# Editing a nanobody against a halobacterial core-binding domain

The surface this nanobody covers is mostly helical, with a basic patch of arginines and lysine, an acidic patch of aspartates, and a tryptophan beside a short loop. It belongs to a core-binding (CB) domain-containing protein from Halobacteria.

Target sequence: MNEQKRLNAFESGTTVREAVRKYLDHRKNDCGLKQTTVDLEKRRLAYLVDYCDDQGINTISELASHDPDKYRSWRRTDAASEVDTLAESTVDSHMKTIVRFVKFARGREDE

Starting nanobody: QVQLVESGGGMVQPGGSLRLSCAASGFDLGRRNMSWVRRAPGKGPEWVSTILSLDDSTSYADSVKGRFTISRDNAKNTLYLQMNSLKPEDTALYYCATISLTDGEVYIHWGQGTQVTVSS

Numbering is sequential along each chain and follows no antibody scheme. All structures and binding changes here are computed, and none has been checked by experiment. Each step edits the parent sequence, the best design so far, and is compared with it.

## Leu54Trp

In CDR2, Leu54 rests against target Val20 and Lys42, and its backbone hydrogen-bonds to Arg21. Is there any binding benefit from Leu54Trp?

None. It is a predicted liability. The complex has no reliable modelled arrangement, so crowding by the larger ring is only a guess.

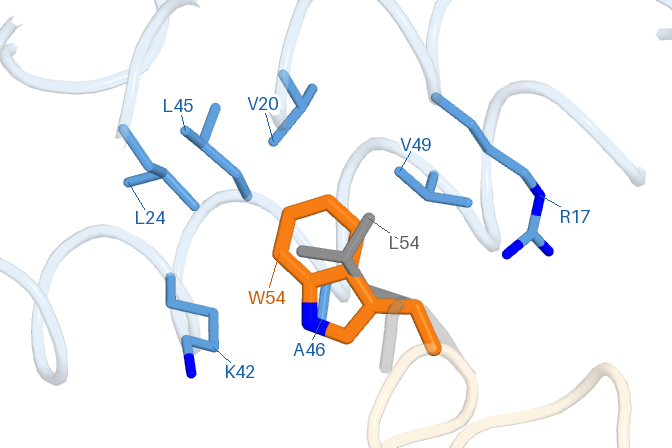
Leu54Trp near target Val20, Lys42 and Ala46, with the old side chain gray, the new one orange and target residues blue. Dashes in these pictures mark polar contacts in a single prediction; the text counts only contacts that most of the models share.

## Ile99Lys

Ile99, in CDR3, lies against target Trp74, Thr77, Asp78 and Ala79. What does Ile99Lys do to the strength of the complex?

It strengthens the modelled complex and is carried forward. Lysine touches target Trp74 and Thr77 and hydrogen-bonds to their backbones, which probably outweighs the like charge of nearby Arg75.

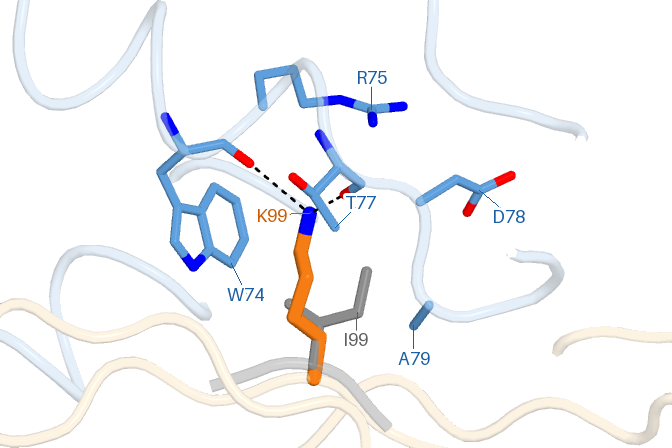
Ile99Lys beside target Trp74, Arg75 and Thr77.

## Leu101Tyr

CDR3's Leu101 contacts target Tyr51, Asp54, Gln55 and Trp74, and its backbone bonds to Asp54. Would swapping in Leu101Tyr be an upgrade for binding?

No, a predicted downgrade. Tyrosine's backbone adds a hydrogen bond to target Gln55, but packing against Asp54 goes, along with contacts elsewhere. The ring may fit less snugly.

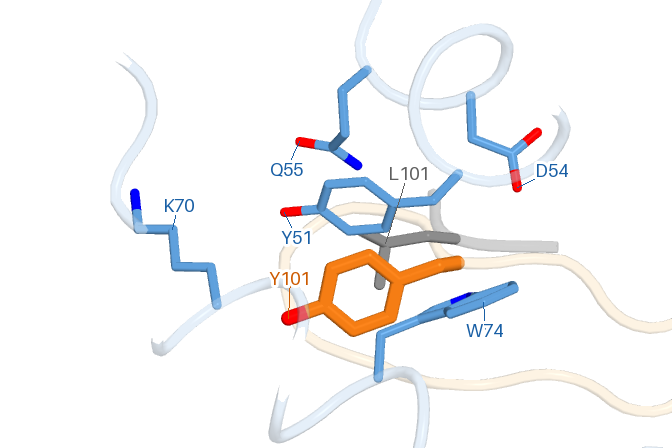
Leu101Tyr among target Tyr51, Asp54, Gln55 and Trp74.

## Thr58Val

Thr58, in CDR2, has no lasting contact with the target. Does binding benefit from Thr58Val?

No benefit and no harm are predicted, so the parent sequence stands. Valine also stays clear of the target, which likely explains the indifference.

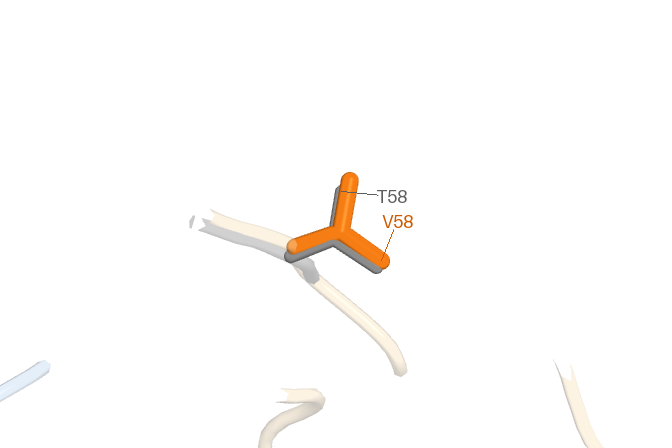
Thr58Val, with no target residue near enough to draw.

## Asp55Glu

CDR2's Asp55 leans on target Lys42 and forms a salt bridge with it. How does Asp55Glu affect the strength of the complex?

It is predicted to weaken it. The charge is conserved, but the binder cannot be placed with confidence, so no contacts explain the loss.

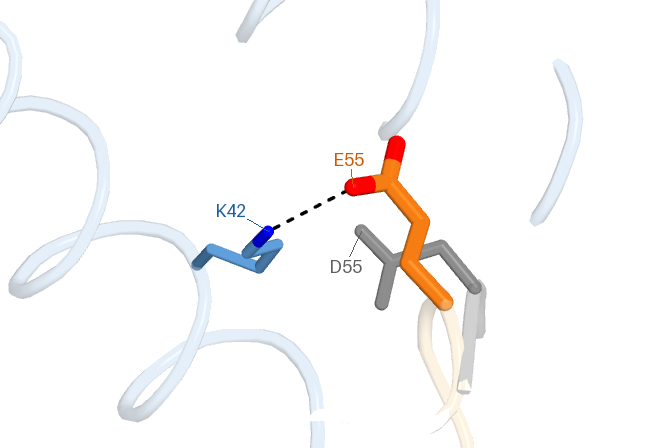
Asp55Glu next to target Lys42.

## Ile108Trp

Ile108, in CDR3, touches target Thr77 and Ala79. Suppose Ile108Trp goes in: is that an upgrade?

More of a wash, as modelled, and it is not kept. Tryptophan covers target Asp78 and Ala79 and hydrogen-bonds to the Asp78 backbone. Binder Val37 and Leu54 lose contacts, perhaps cancelling the gain.

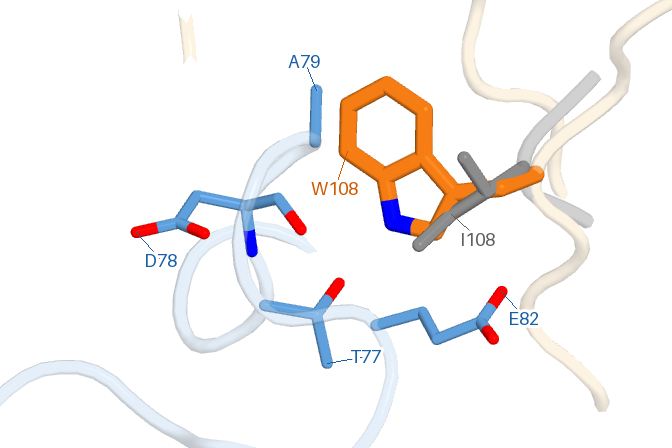
Ile108Trp beside target Thr77, Asp78 and Ala79.

## Asn33Gly

In CDR1, Asn33 touches target Ala46 and Asp50 and hydrogen-bonds to both. Any binding benefit from Asn33Gly?

Yes, a predicted benefit, and the edit stays. Glycine retains only the bond from its backbone to target Asp50. Although some nearby packing goes, binder Leu52 reaches target Tyr47, and binder Ser53 gains hydrogen bonds to target Arg17 and Asp50. Removing the side chain may let CDR2 settle better.

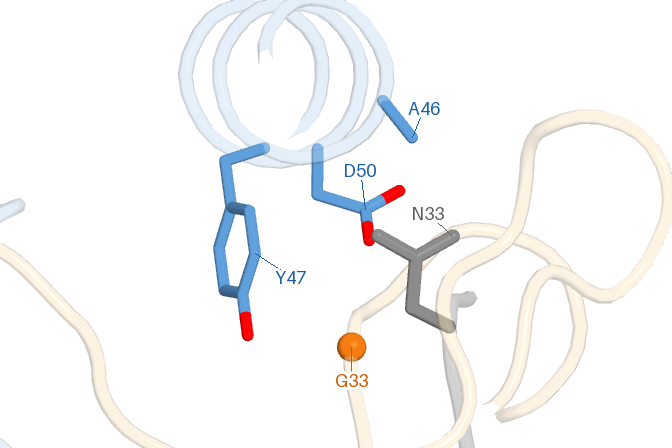
Asn33Gly facing target Ala46, Tyr47 and Asp50.

## Ser57Ile

Ser57, in CDR2, only grazes target Lys42 and Ala46. What does Ser57Ile do to the complex?

It strengthens it in the prediction and joins the parent sequence. Isoleucine rests on target Lys42, plausibly along the nonpolar stem of that side chain, and the backbone of binder Thr58 now bonds to target Arg43.

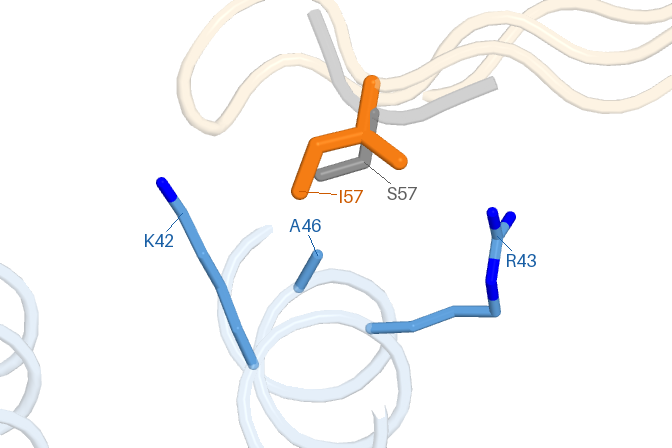
Ser57Ile near target Lys42, Arg43 and Ala46.

## Leu52His + Lys99Tyr

CDR2's Leu52 sits on target Ala46 and Tyr47, while CDR3's Lys99 bonds to the backbones of target Trp74 and Thr77. Would Leu52His + Lys99Tyr upgrade binding?

No, the pair is a computed downgrade. Histidine adds a hydrogen bond to target Asp50, while tyrosine touches Trp74, Asp78 and Ala79 without lysine's bonds. Their loss may be responsible, but this step cannot separate the edits.

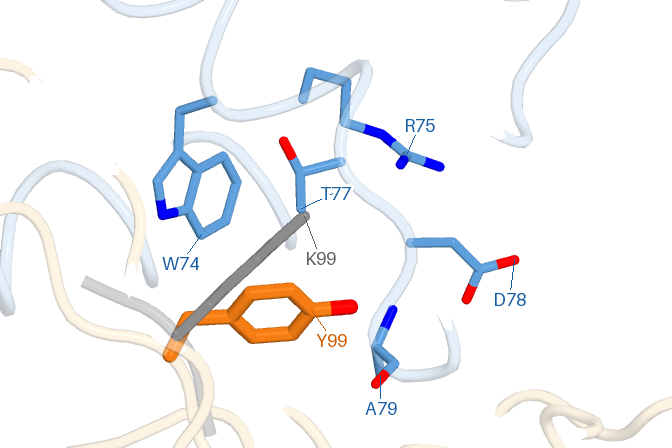
Lys99Tyr among target Trp74, Thr77, Asp78 and Ala79.

## Asp55Glu + Ile57Glu

Asp55 and Ile57 of CDR2 both touch target Lys42, the aspartate with a salt bridge. Is anything gained from Asp55Glu + Ile57Glu?

Nothing: the pair is an expected liability. Both glutamates form salt bridges to target Lys42, and Glu57 also pairs with target Arg43, but binder Leu54 leaves Lys42. Exposed salt bridges may repay too little for the lost nonpolar contact.

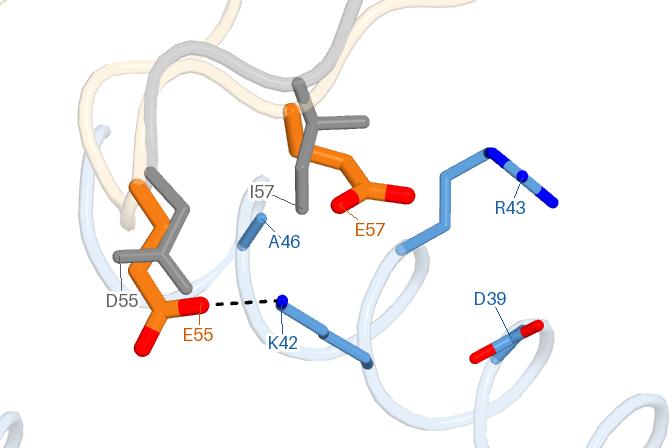
Asp55Glu + Ile57Glu beside target Asp39, Lys42 and Arg43.

## Ser53Tyr

CDR2's Ser53 hydrogen-bonds through its hydroxyl to target Arg17 and Asp50. What does Ser53Tyr do to binding strength?

It weakens predicted binding sharply. Tyrosine lies against target Arg17 and bonds to it, but only its backbone still bonds to Asp50. The ring probably carries the hydroxyl too far out to link both.

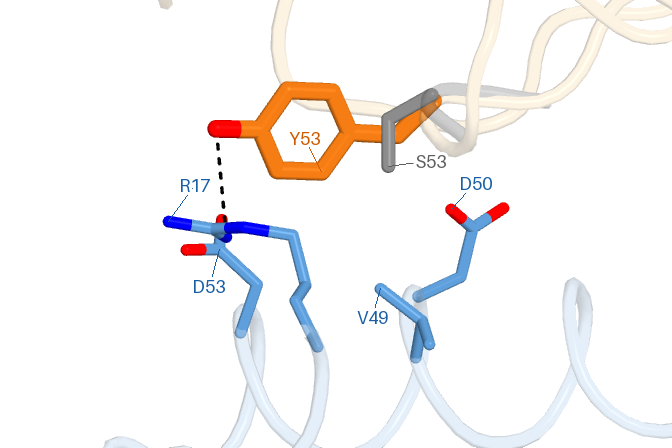
Ser53Tyr near target Arg17 and Asp50.

## Thr58Val

The backbone of binder Thr58 now bonds to target Arg43. Would Thr58Val be an upgrade in this setting?

No, the prediction is a wash, and threonine stays. Valine makes the same backbone bond, suggesting that the side chain matters little.

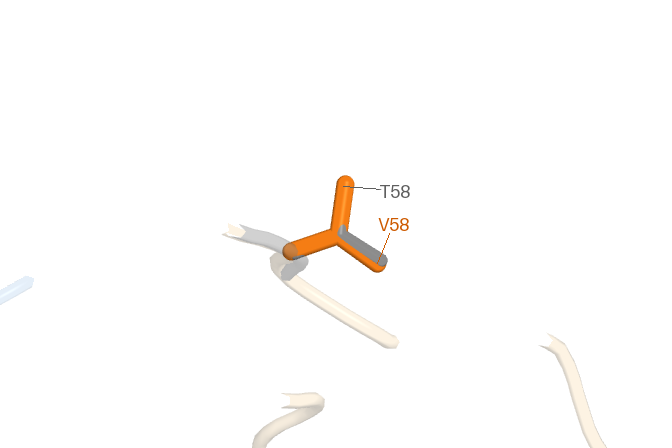
Thr58Val, with no target residue within drawing range.

## Ser53Val

Binder Ser53 links target Arg17 and Asp50. Does Ser53Val bring any binding benefit?

None. It is a large predicted liability. Valine keeps only the bond from its backbone to target Asp50, and binder Thr58 lets go of target Arg43. The missing hydroxyl is the likely cause.

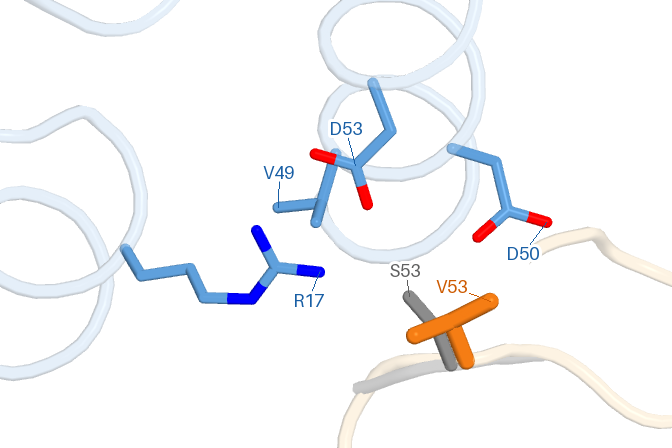
Ser53Val near target Arg17, Val49 and Asp50.

## Lys99Tyr

Binder Lys99 touches target Trp74 and bonds to the backbone there and at Thr77. What does Lys99Tyr alone do to the complex?

It greatly weakens the modelled complex. Tyrosine contacts target Trp74 and Ala79 without those bonds, and binder Arg32 loses its salt bridge to target Asp54. As with isoleucine, packing seems a poor substitute for lysine's amino group.

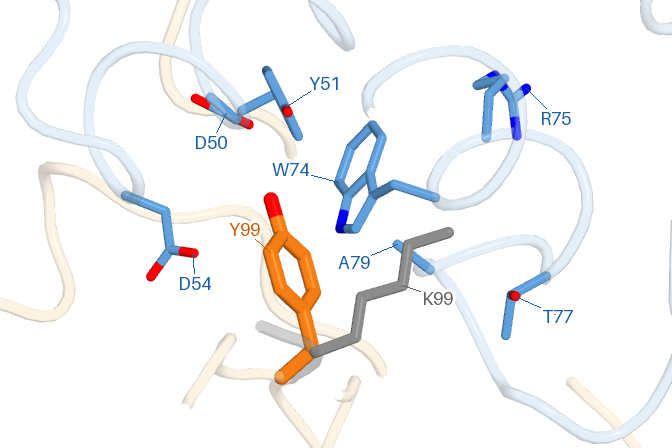
Lys99Tyr beside target Trp74, Thr77 and Ala79.

## Ser53Asn

Suppose Ser53Asn replaces the binder hydroxyl that joins target Arg17 and Asp50. Is that an upgrade?

No, an expected downgrade. Asparagine keeps the backbone bond, but its side chain bonds to target Asp53, which loses its salt bridge with binder Arg31. Polarity alone appears insufficient.

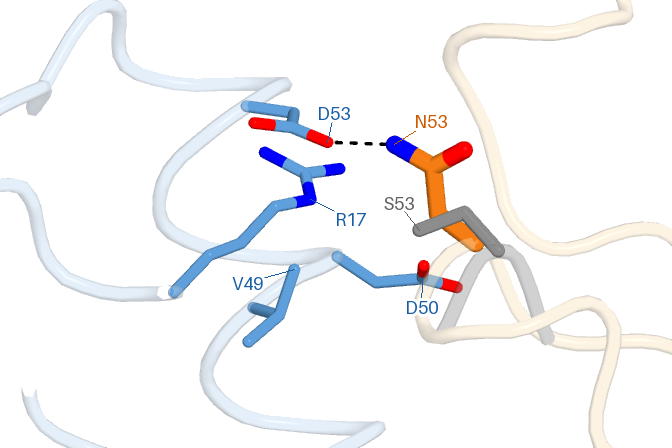
Ser53Asn near target Arg17, Asp50 and Asp53.

## Glu105Lys + Tyr107His

Neither Glu105 nor Tyr107, both in CDR3, holds steadily to the target. Any binding benefit from Glu105Lys + Tyr107His?

Yes, a computed benefit, and both are carried forward. The new residues make no lasting target contact either, so contacts do not explain it. A shift in charge or loop shape could contribute, and neither edit can be credited alone.

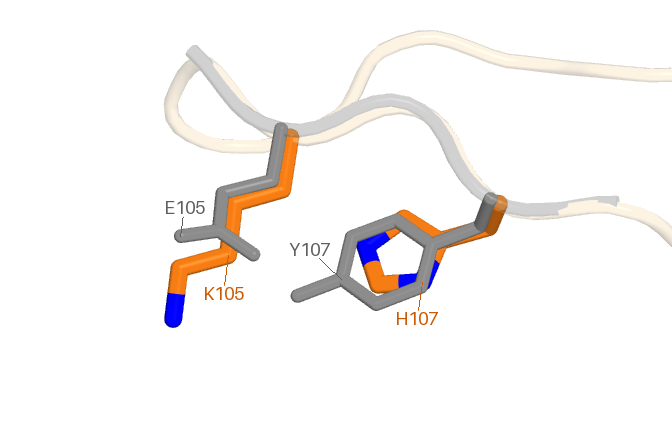
Glu105Lys + Tyr107His, with no target residue close enough to show.

## Ser53Asp

Binder Ser53 still bonds to target Arg17 and Asp50. How does Ser53Asp change the strength of the complex?

It is predicted to weaken it. Aspartate forms a salt bridge with target Arg17 but lacks the side-chain bond to Asp50 and sits near the target's own Asp53. The lost bond and charge repulsion probably outweigh the bridge.

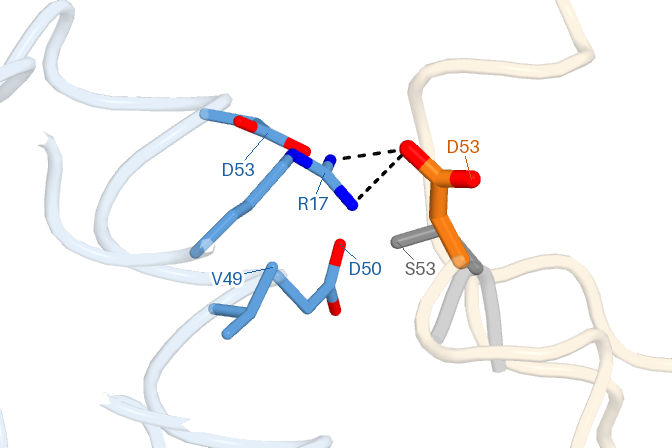
Ser53Asp beside target Arg17, Asp50 and Asp53.

## Val106Tyr

Val106, in CDR3, nestles against target Trp74 and Thr77. Would swapping in Val106Tyr upgrade binding?

No, it is a modelled downgrade. Tyrosine keeps only the Trp74 contact, and framework Val37 and Pro45 leave target Ala80. Despite new contacts elsewhere, the bulky ring may unseat the binder from this loop.

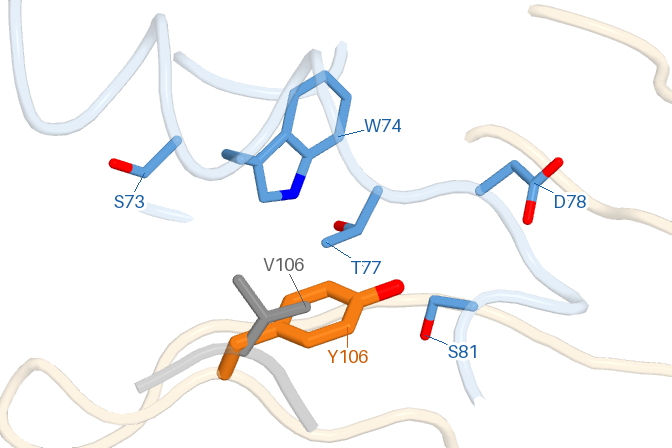
Val106Tyr near target Ser73, Trp74 and Thr77.

## The resulting design

The best design carries Asn33Gly + Ser57Ile + Ile99Lys + Glu105Lys + Tyr107His and is predicted to bind far better than the starting nanobody.

Final sequence: QVQLVESGGGMVQPGGSLRLSCAASGFDLGRRGMSWVRRAPGKGPEWVSTILSLDDITSYADSVKGRFTISRDNAKNTLYLQMNSLKPEDTALYYCATKSLTDGKVHIHWGQGTQVTVSS

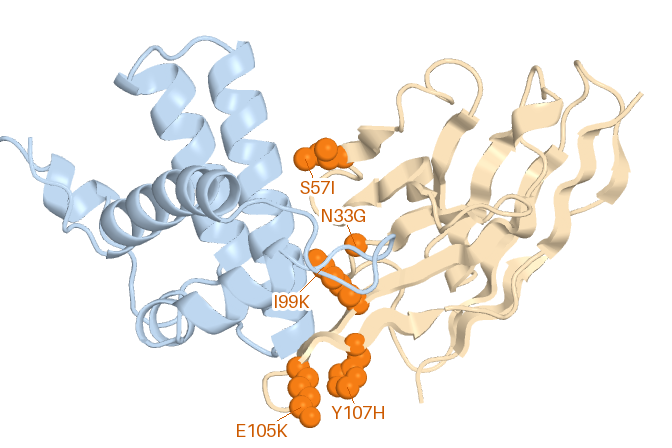
The whole final complex, with the target pale blue, the binder pale orange and side chains that differ from the start as orange spheres.

## What does this target want from a binder?

The predictions most clearly favor two polar anchors on the binder: Ser53, whose small hydroxyl links target Arg17 and Asp50, and Lys99, which reaches the backbone of target Trp74 and Thr77. Every replacement tried for Ser53 loses the side-chain bond to Asp50 and fares worse. Glycine at binder position 33 appears to help that serine engage.

Around target Lys42, they favor aliphatic Leu54 and Ile57 with the short, acidic Asp55. Binder Arg31 and Arg32, never edited, pair with target Asp53 and Asp54, while moderately sized Leu101 and Val106 supply CDR3 packing.

The predictions argue against large aromatics at binder positions 53, 54, 99, 101 and 106, and against glutamate at 55, alone or with another at 57. They give little reward to a new hydrogen bond or salt bridge that comes at the cost of the existing fit.